Side-chain replacements in a minibinder against a minor capsid protein

The target is a minor capsid protein, possibly a single domain of it: MNRNCRRKTEKVYVKVNSDFDATGYMQPRQITWGDGRTYPIEQVRDFRPANTIADMPGDCYTVMVKGQERHLFFERSDPRFPSRFGRWFVEVETK

The starting binder: GARELSFVFSDLREADRVLSRIVDEFFERAERRGAIQDASVSFYGEFDDRRELIRTYLRLRVPQ

All structures and outcomes described here are computed predictions, not laboratory measurements.

1. The starting binder, our first reference, receives serine in place of Arg13 and aspartate in place of Val23, both in its helix. Arg13 rests on target Ser77 and hydrogen-bonds to its backbone, while Val23 grazes target Arg84 and Phe85. By the model's reckoning, the variant is a far weaker binder. It has no reliable pose. Losing the hydrogen bond or putting a charge beside an aromatic ring could each be responsible.

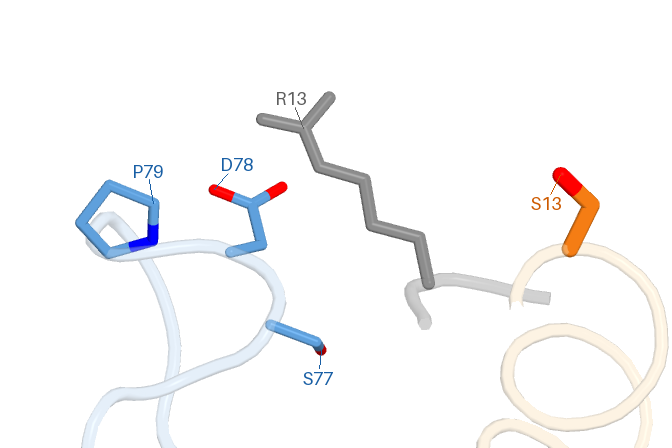
Serine (orange) in place of binder Arg13 (gray), overlaid on the reference pose, with target Ser77, Asp78 and Pro79 (blue). Dashes in these pictures mark polar contacts in a single prediction; the text follows the consensus of the predictions, so the two can differ.

2. Valine goes in place of Phe43 in the binder's second strand, where the old residue pairs its backbone with target Ser18 and lies against target Phe20 and Phe85. Carrying valine, the binder is probably weaker than the reference. Its placement becomes uncertain. In this sequence, a smaller side chain may leave the space beside the target's rings underfilled.

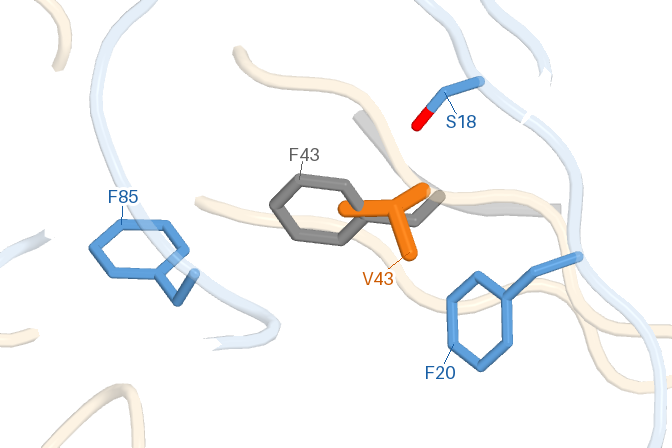
Valine in place of binder Phe43, with target Ser18, Phe20 and Phe85.

3. This trial puts lysine in place of Asp24, a helix residue that forms a salt bridge with target Arg84. Predicted affinity falls sharply. No dependable complex emerges, plausibly because reversing the charge turns attraction to the arginine into repulsion.

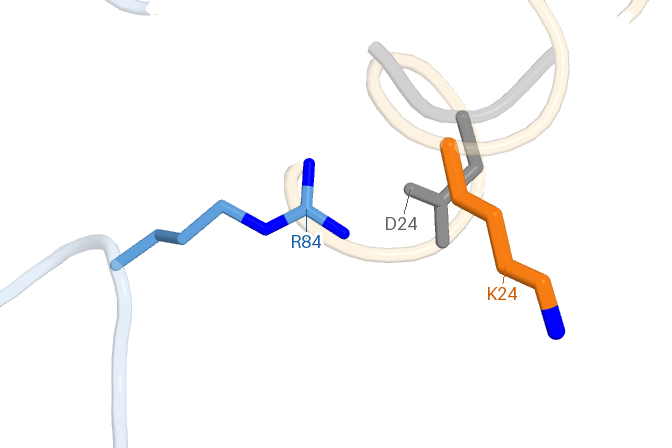
Lysine in place of binder Asp24, overlaid on the reference pose, with target Arg84.

4. The binder takes arginine in place of Ser20 and methionine in place of Ile36. The helix serine brushes target Arg84 and Phe85, and the loop isoleucine sits against target Ala22. The computed outcome is a large loss of binding. The pose is unresolved. Arginine may repel target Arg84, but its effect cannot be separated from the methionine's.

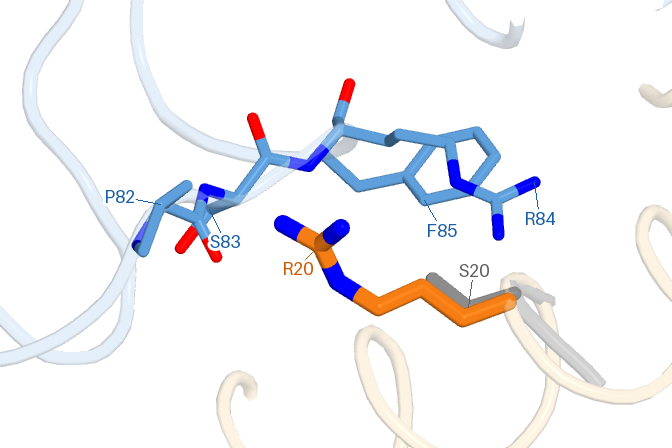
Arginine in place of binder Ser20, overlaid on the reference pose, with target Pro82 through Phe85.

5. The second strand receives leucine in place of Phe43 and glutamine in place of Glu46. Phe43 touches target Phe20 and Phe85, while Glu46 forms a salt bridge with target Lys15. The model rates this variant far below the reference and cannot place it securely. Poorer nonpolar packing and the lost charge pair may both contribute.

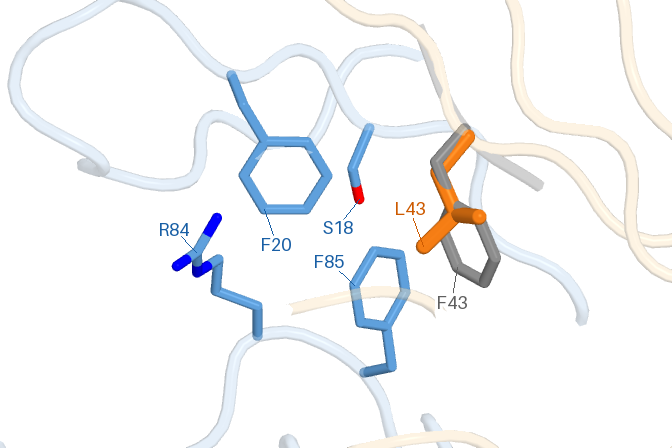
Leucine in place of binder Phe43, overlaid on the reference pose, with target Ser18, Phe20 and Phe85.

6. Next comes glutamate in place of Gly45, a second-strand residue in faint contact with target Lys15. With glutamate, the binder is expected to be far weaker. There is no trustworthy pose to inspect, but a long, charged side chain may not fit where the strand meets the target.

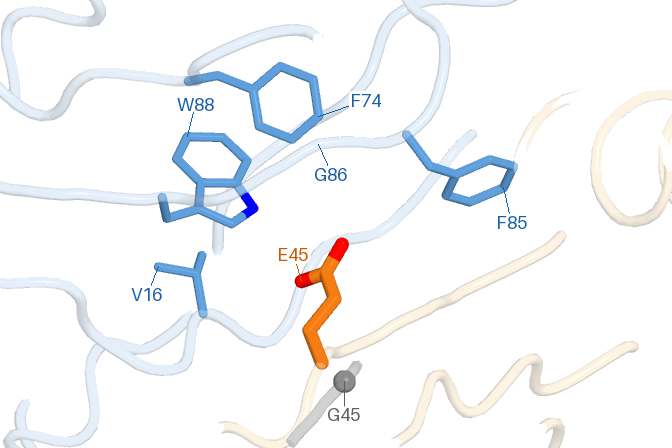
Glutamate in place of binder Gly45, with target Val16, Phe74, Phe85 and Trp88.

7. Serine goes in place of the same Gly45, which only skims target Lys15. Predicted affinity improves, and this variant becomes the reference. Serine itself still hardly reaches the lysine. Elsewhere, binder Phe43 gains contact with target Ser18 and Met26, and binder Asp49 forms a salt bridge with target Arg87, although binder Leu12 and Glu46 lose some packing. Serine is less flexible than glycine and better suited to strands, so it may help by steadying the backbone.

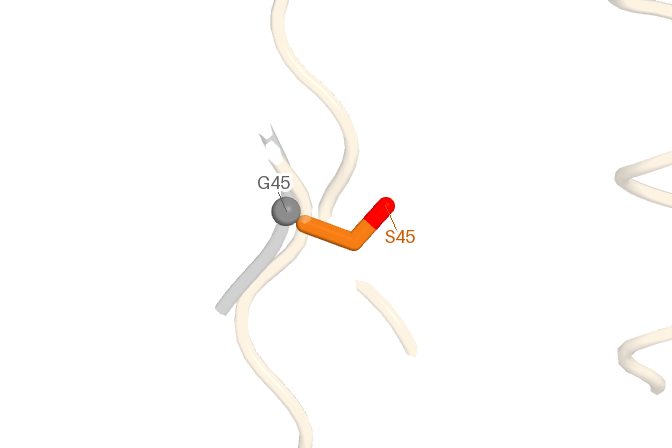
Serine in place of binder Gly45, with no target residue near enough to draw.

8. The helix takes proline in place of Leu12, which leans on target Ser77 and Gly86. The modelled result is a large loss of binding, with no settled pose. Proline shortens the side chain and restricts the backbone, changes this particular reference may be unable to absorb.

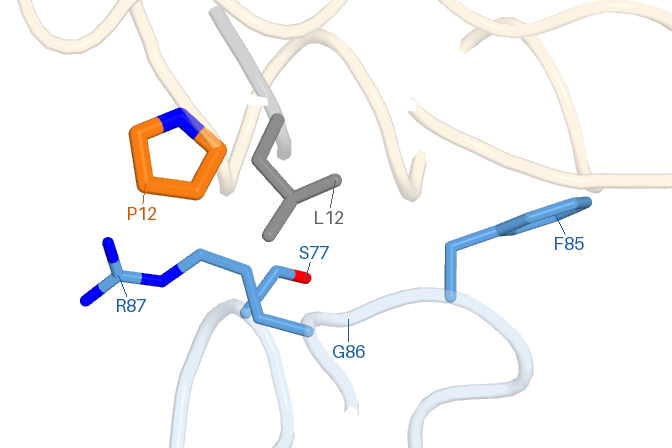
Proline in place of binder Leu12, with target Ser77, Gly86 and Arg87.

9. Arginine goes in place of Phe47, a second-strand residue lying against target Arg87. By the model's estimate, the variant binds far more weakly than the reference. Its position on the target is uncertain. An aromatic ring can lie comfortably along an arginine, whereas a second positive charge probably repels it.

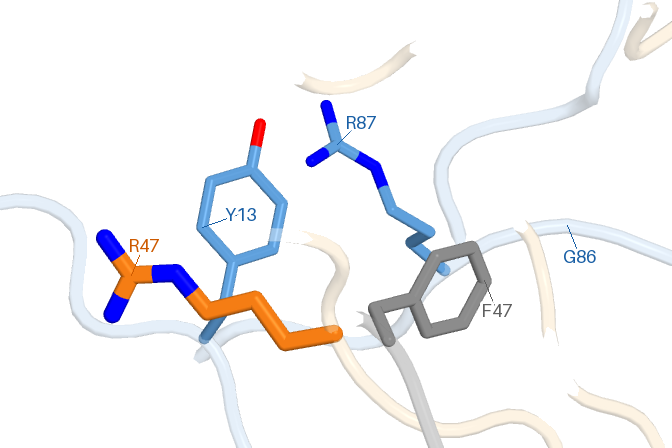
Arginine in place of binder Phe47, with target Tyr13, Gly86 and Arg87.

10. This trial puts glutamate in place of Ser20, which lightly touches target Arg84 and Phe85 from the helix. Carrying glutamate, the binder is predicted to be far weaker. Yet the new residue forms a salt bridge with Arg84, hydrogen-bonds to its backbone and presses against Phe85. These contacts do not explain the loss, and they show that an attractive local interaction need not improve the whole design.

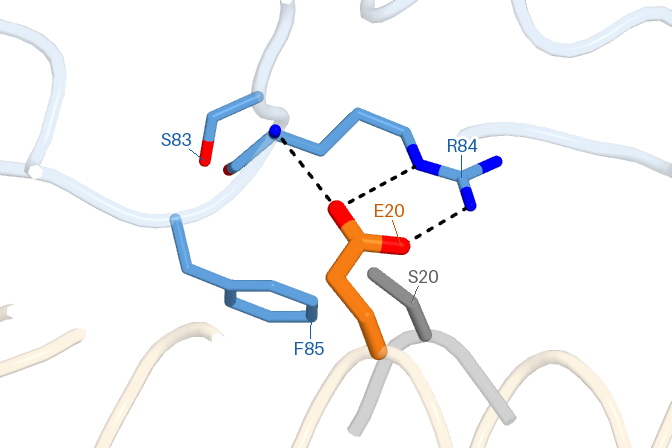
Glutamate in place of binder Ser20, with target Ser83, Arg84 and Phe85.

11. The binder receives valine in place of Phe43 and leucine in place of Ile54. Phe43 contacts target Ser18, Phe20, Met26 and Phe85, while Ile54, in the third strand, has no consistent target contact. Predicted affinity rises greatly, and both replacements enter the reference. Val43 keeps the backbone bond to Ser18 and touches both rings, and Leu54 just reaches target Ser77, Gly86 and Arg87. Binder Ser45 gains a backbone hydrogen bond with target Val16, and binder Leu12 and Glu46 recover their packing, although the salt bridge from binder Asp49 disappears. The strand may now sit more snugly along the target. Valine alone fares worse in trial 2, so its effect seems to depend on Leu54, Ser45 or both, and neither new replacement can take sole credit.

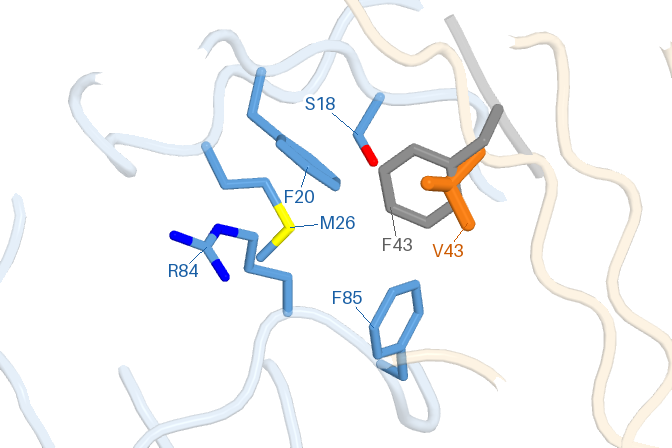
Valine in place of binder Phe43, with target Ser18, Phe20, Met26 and Phe85.

12. The second strand takes threonine in place of Tyr44, which currently rests on target Lys15. The computed outcome is improved binding, and the variant becomes the reference. Thr44 keeps the lysine contact and adds a hydrogen bond to target Asn17. Binder Ser42 switches its hydrogen bond from target Asp19 to Asn17, while binder Glu46 loses its salt bridge. Threonine probably suits this site because its branched shape favors a strand and its hydroxyl can meet the asparagine's amide.

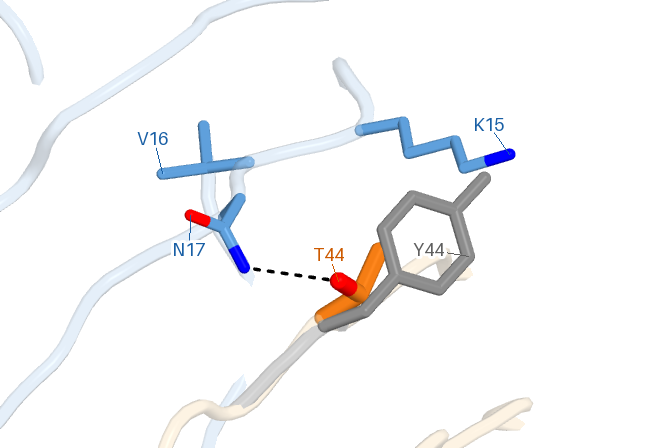
Threonine in place of binder Tyr44, with target Lys15, Val16 and Asn17.

13. Proline again goes in place of Leu12, which now touches target Ser77 and Arg87. The model judges the variant about as good a binder as the reference, which is retained. Pro12 keeps only the Ser77 contact. Compare trial 8: a better-seated strand may make the binder less dependent on this part of the helix.

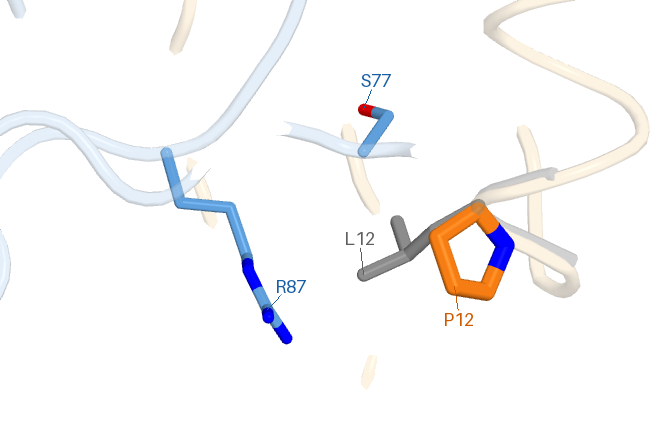
Proline in place of binder Leu12, with target Ser77 and Arg87.

14. This trial combines leucine in place of Val43 with isoleucine in place of Thr44. The valine contacts target Phe20 and Phe85, and the threonine hydrogen-bonds to target Asn17. With this pair, the binder is expected to be far weaker. Leu43 keeps its backbone pairing but loses Phe20, and binder Val23 loses Phe85. Ile44 touches target Lys15 and Asn17 but has no hydroxyl for the hydrogen bond. Disturbed packing, the missing polar contact or both could account for the drop.

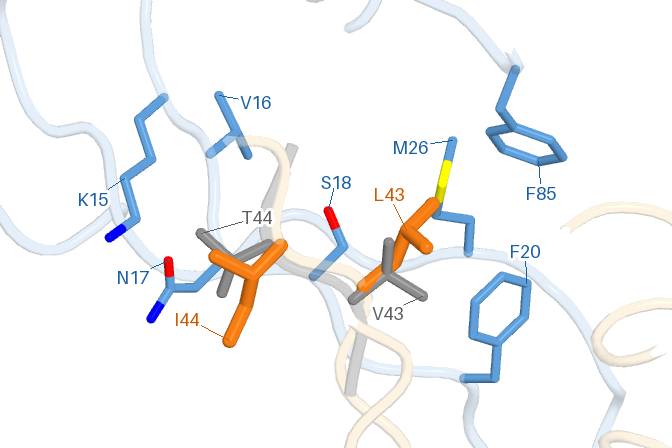
Leucine and isoleucine in place of binder Val43 and Thr44, with target Lys15, Asn17, Phe20 and Phe85.

15. The binder takes tryptophan in place of Val43 and proline in place of Leu58. Val43 sits against target Phe20 and Phe85, and Leu58 grazes the latter from the third strand. Modelled affinity drops steeply, and no convincing pose remains. Tryptophan may crowd the interface, while proline, lacking a backbone amide hydrogen, may disrupt the binder's own sheet.

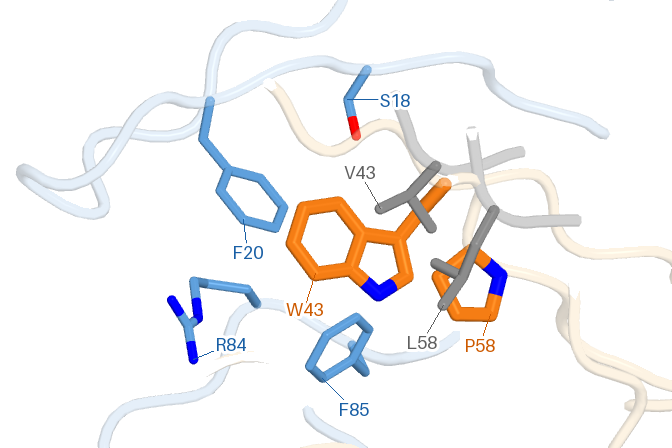
Tryptophan and proline in place of binder Val43 and Leu58, overlaid on the reference pose, with target Phe20 and Phe85.

16. Tyrosine goes in place of Phe47, whose ring now meets target Tyr13 and Arg87. The predicted outcome is essentially no change in binding, so the reference stands. The tyrosine preserves both contacts and adds a hydrogen bond to Arg87. The ring appears to be what matters, perhaps because the new bond merely replaces one with water.

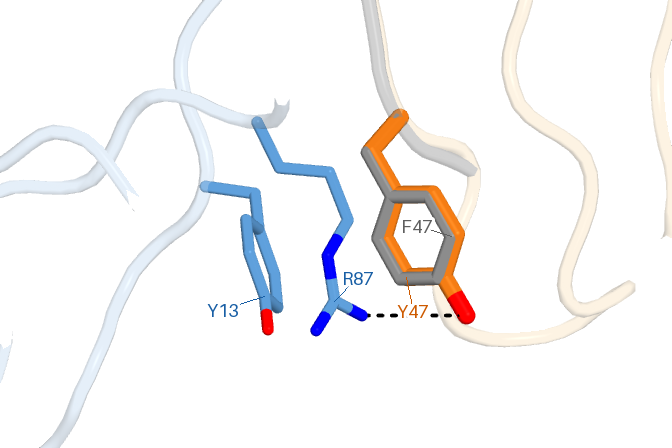
Tyrosine in place of binder Phe47, with target Tyr13 and Arg87.

17. The second strand receives isoleucine in place of Val43 and histidine in place of Ser45. Val43 touches target Phe20 and Phe85, while Ser45 pairs with target Val16 and hydrogen-bonds to the backbone of target Gly86. By the model's reckoning, this is a far weaker binder. It cannot be placed reliably. Both replacements add bulk along the paired strand, and this trial alone cannot apportion the cost.

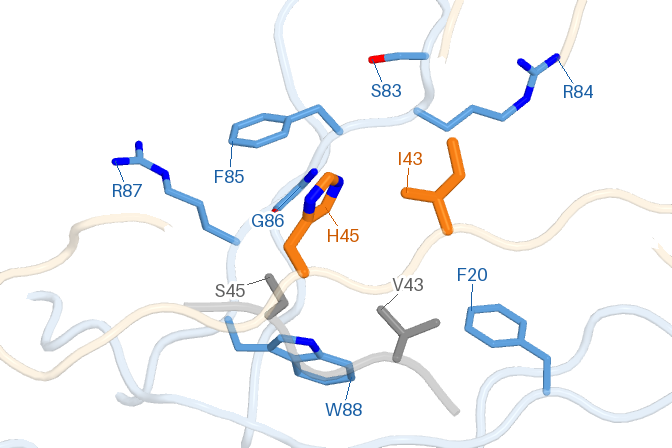
Isoleucine and histidine in place of binder Val43 and Ser45, with target Phe20, Phe85, Gly86 and Trp88.

18. Methionine goes in place of Ser40, a second-strand residue that brushes target Phe20 and Asp21. Carrying methionine, the binder is predicted to be about as strong as the reference, which stays. The longer side chain lies across target Asp19, Phe20 and Asp21. The cost of ordering a flexible chain may offset the added contact.

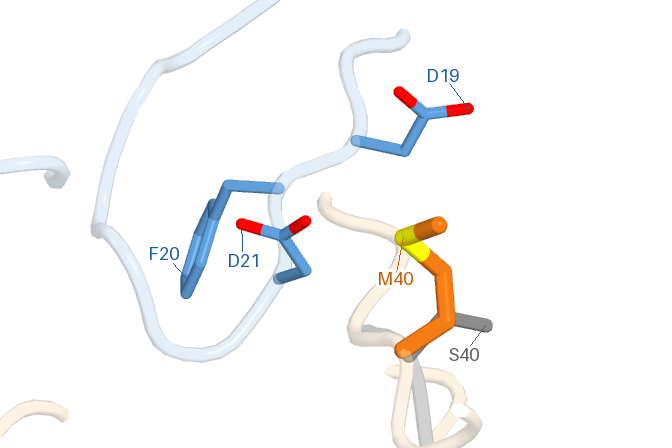
Methionine in place of binder Ser40, with target Asp19, Phe20 and Asp21.

19. Histidine goes in place of Ser45 on its own, replacing the residue that bonds to the backbones of target Val16 and Gly86. Computed affinity is much worse, and the pose is undetermined. Histidine is therefore enough to cause a loss like that of trial 17. Together with the glutamate of trial 6, this suggests a tight space that admits only a small side chain.

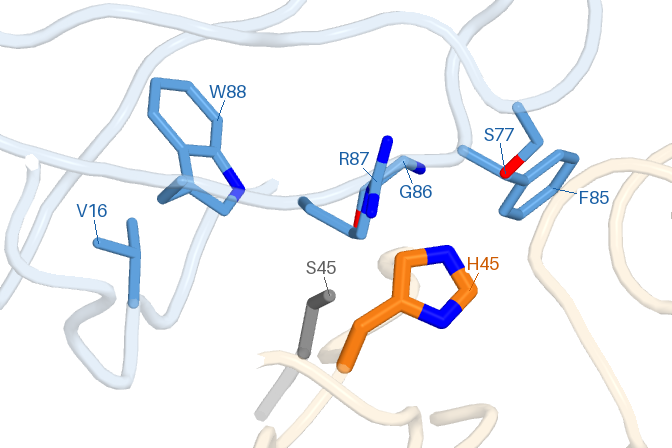
Histidine in place of binder Ser45, overlaid on the reference pose, with target Val16, Gly86 and Trp88.

The best design overall is the reference from trial 12. It differs from the start by Val43, Thr44, Ser45 and Leu54, has a confidently modelled interface, and is predicted to bind far better.

Its sequence: GARELSFVFSDLREADRVLSRIVDEFFERAERRGAIQDASVSVTSEFDDRRELLRTYLRLRVPQ

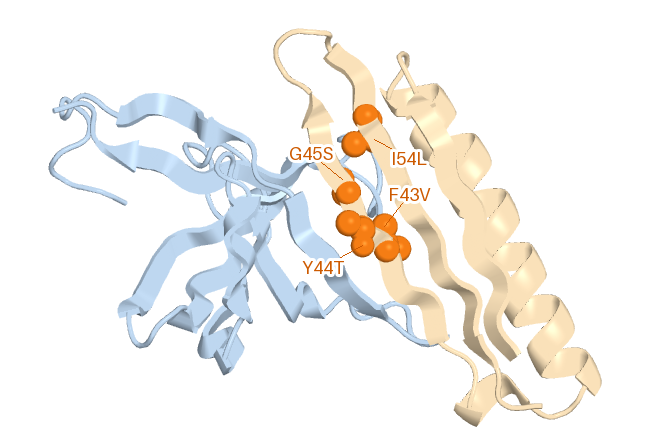
The whole final complex, with the target pale blue, the binder pale orange and side chains that differ from the start as orange spheres.

The predictions favor a binder whose second strand pairs with the target's backbone, with binder Val41, Val43 and Ser45 opposite target Phe20, Ser18 and Val16. Binder position 45 does best with a small serine, and position 44 with a threonine that reaches target Asn17. Position 43 calls for a nonpolar side chain against target Phe20 and Phe85, with valine favored in the company of binder Ser45 and Leu54.

Around this strand, the favored design covers target Phe20, Ala22 and Phe85 with nonpolar binder residues Leu19, Val23, Phe27 and Ile36. It keeps an acid at binder position 24 for target Arg84, and phenylalanine or tyrosine at 47 for target Tyr13 and Arg87. Leucine is the safer choice at binder position 12, while 40 accepts serine or methionine. The predictions argue against a positive charge at binder positions 24 and 47, a large side chain at 45 and glutamate at 20, however appealing an added contact may look.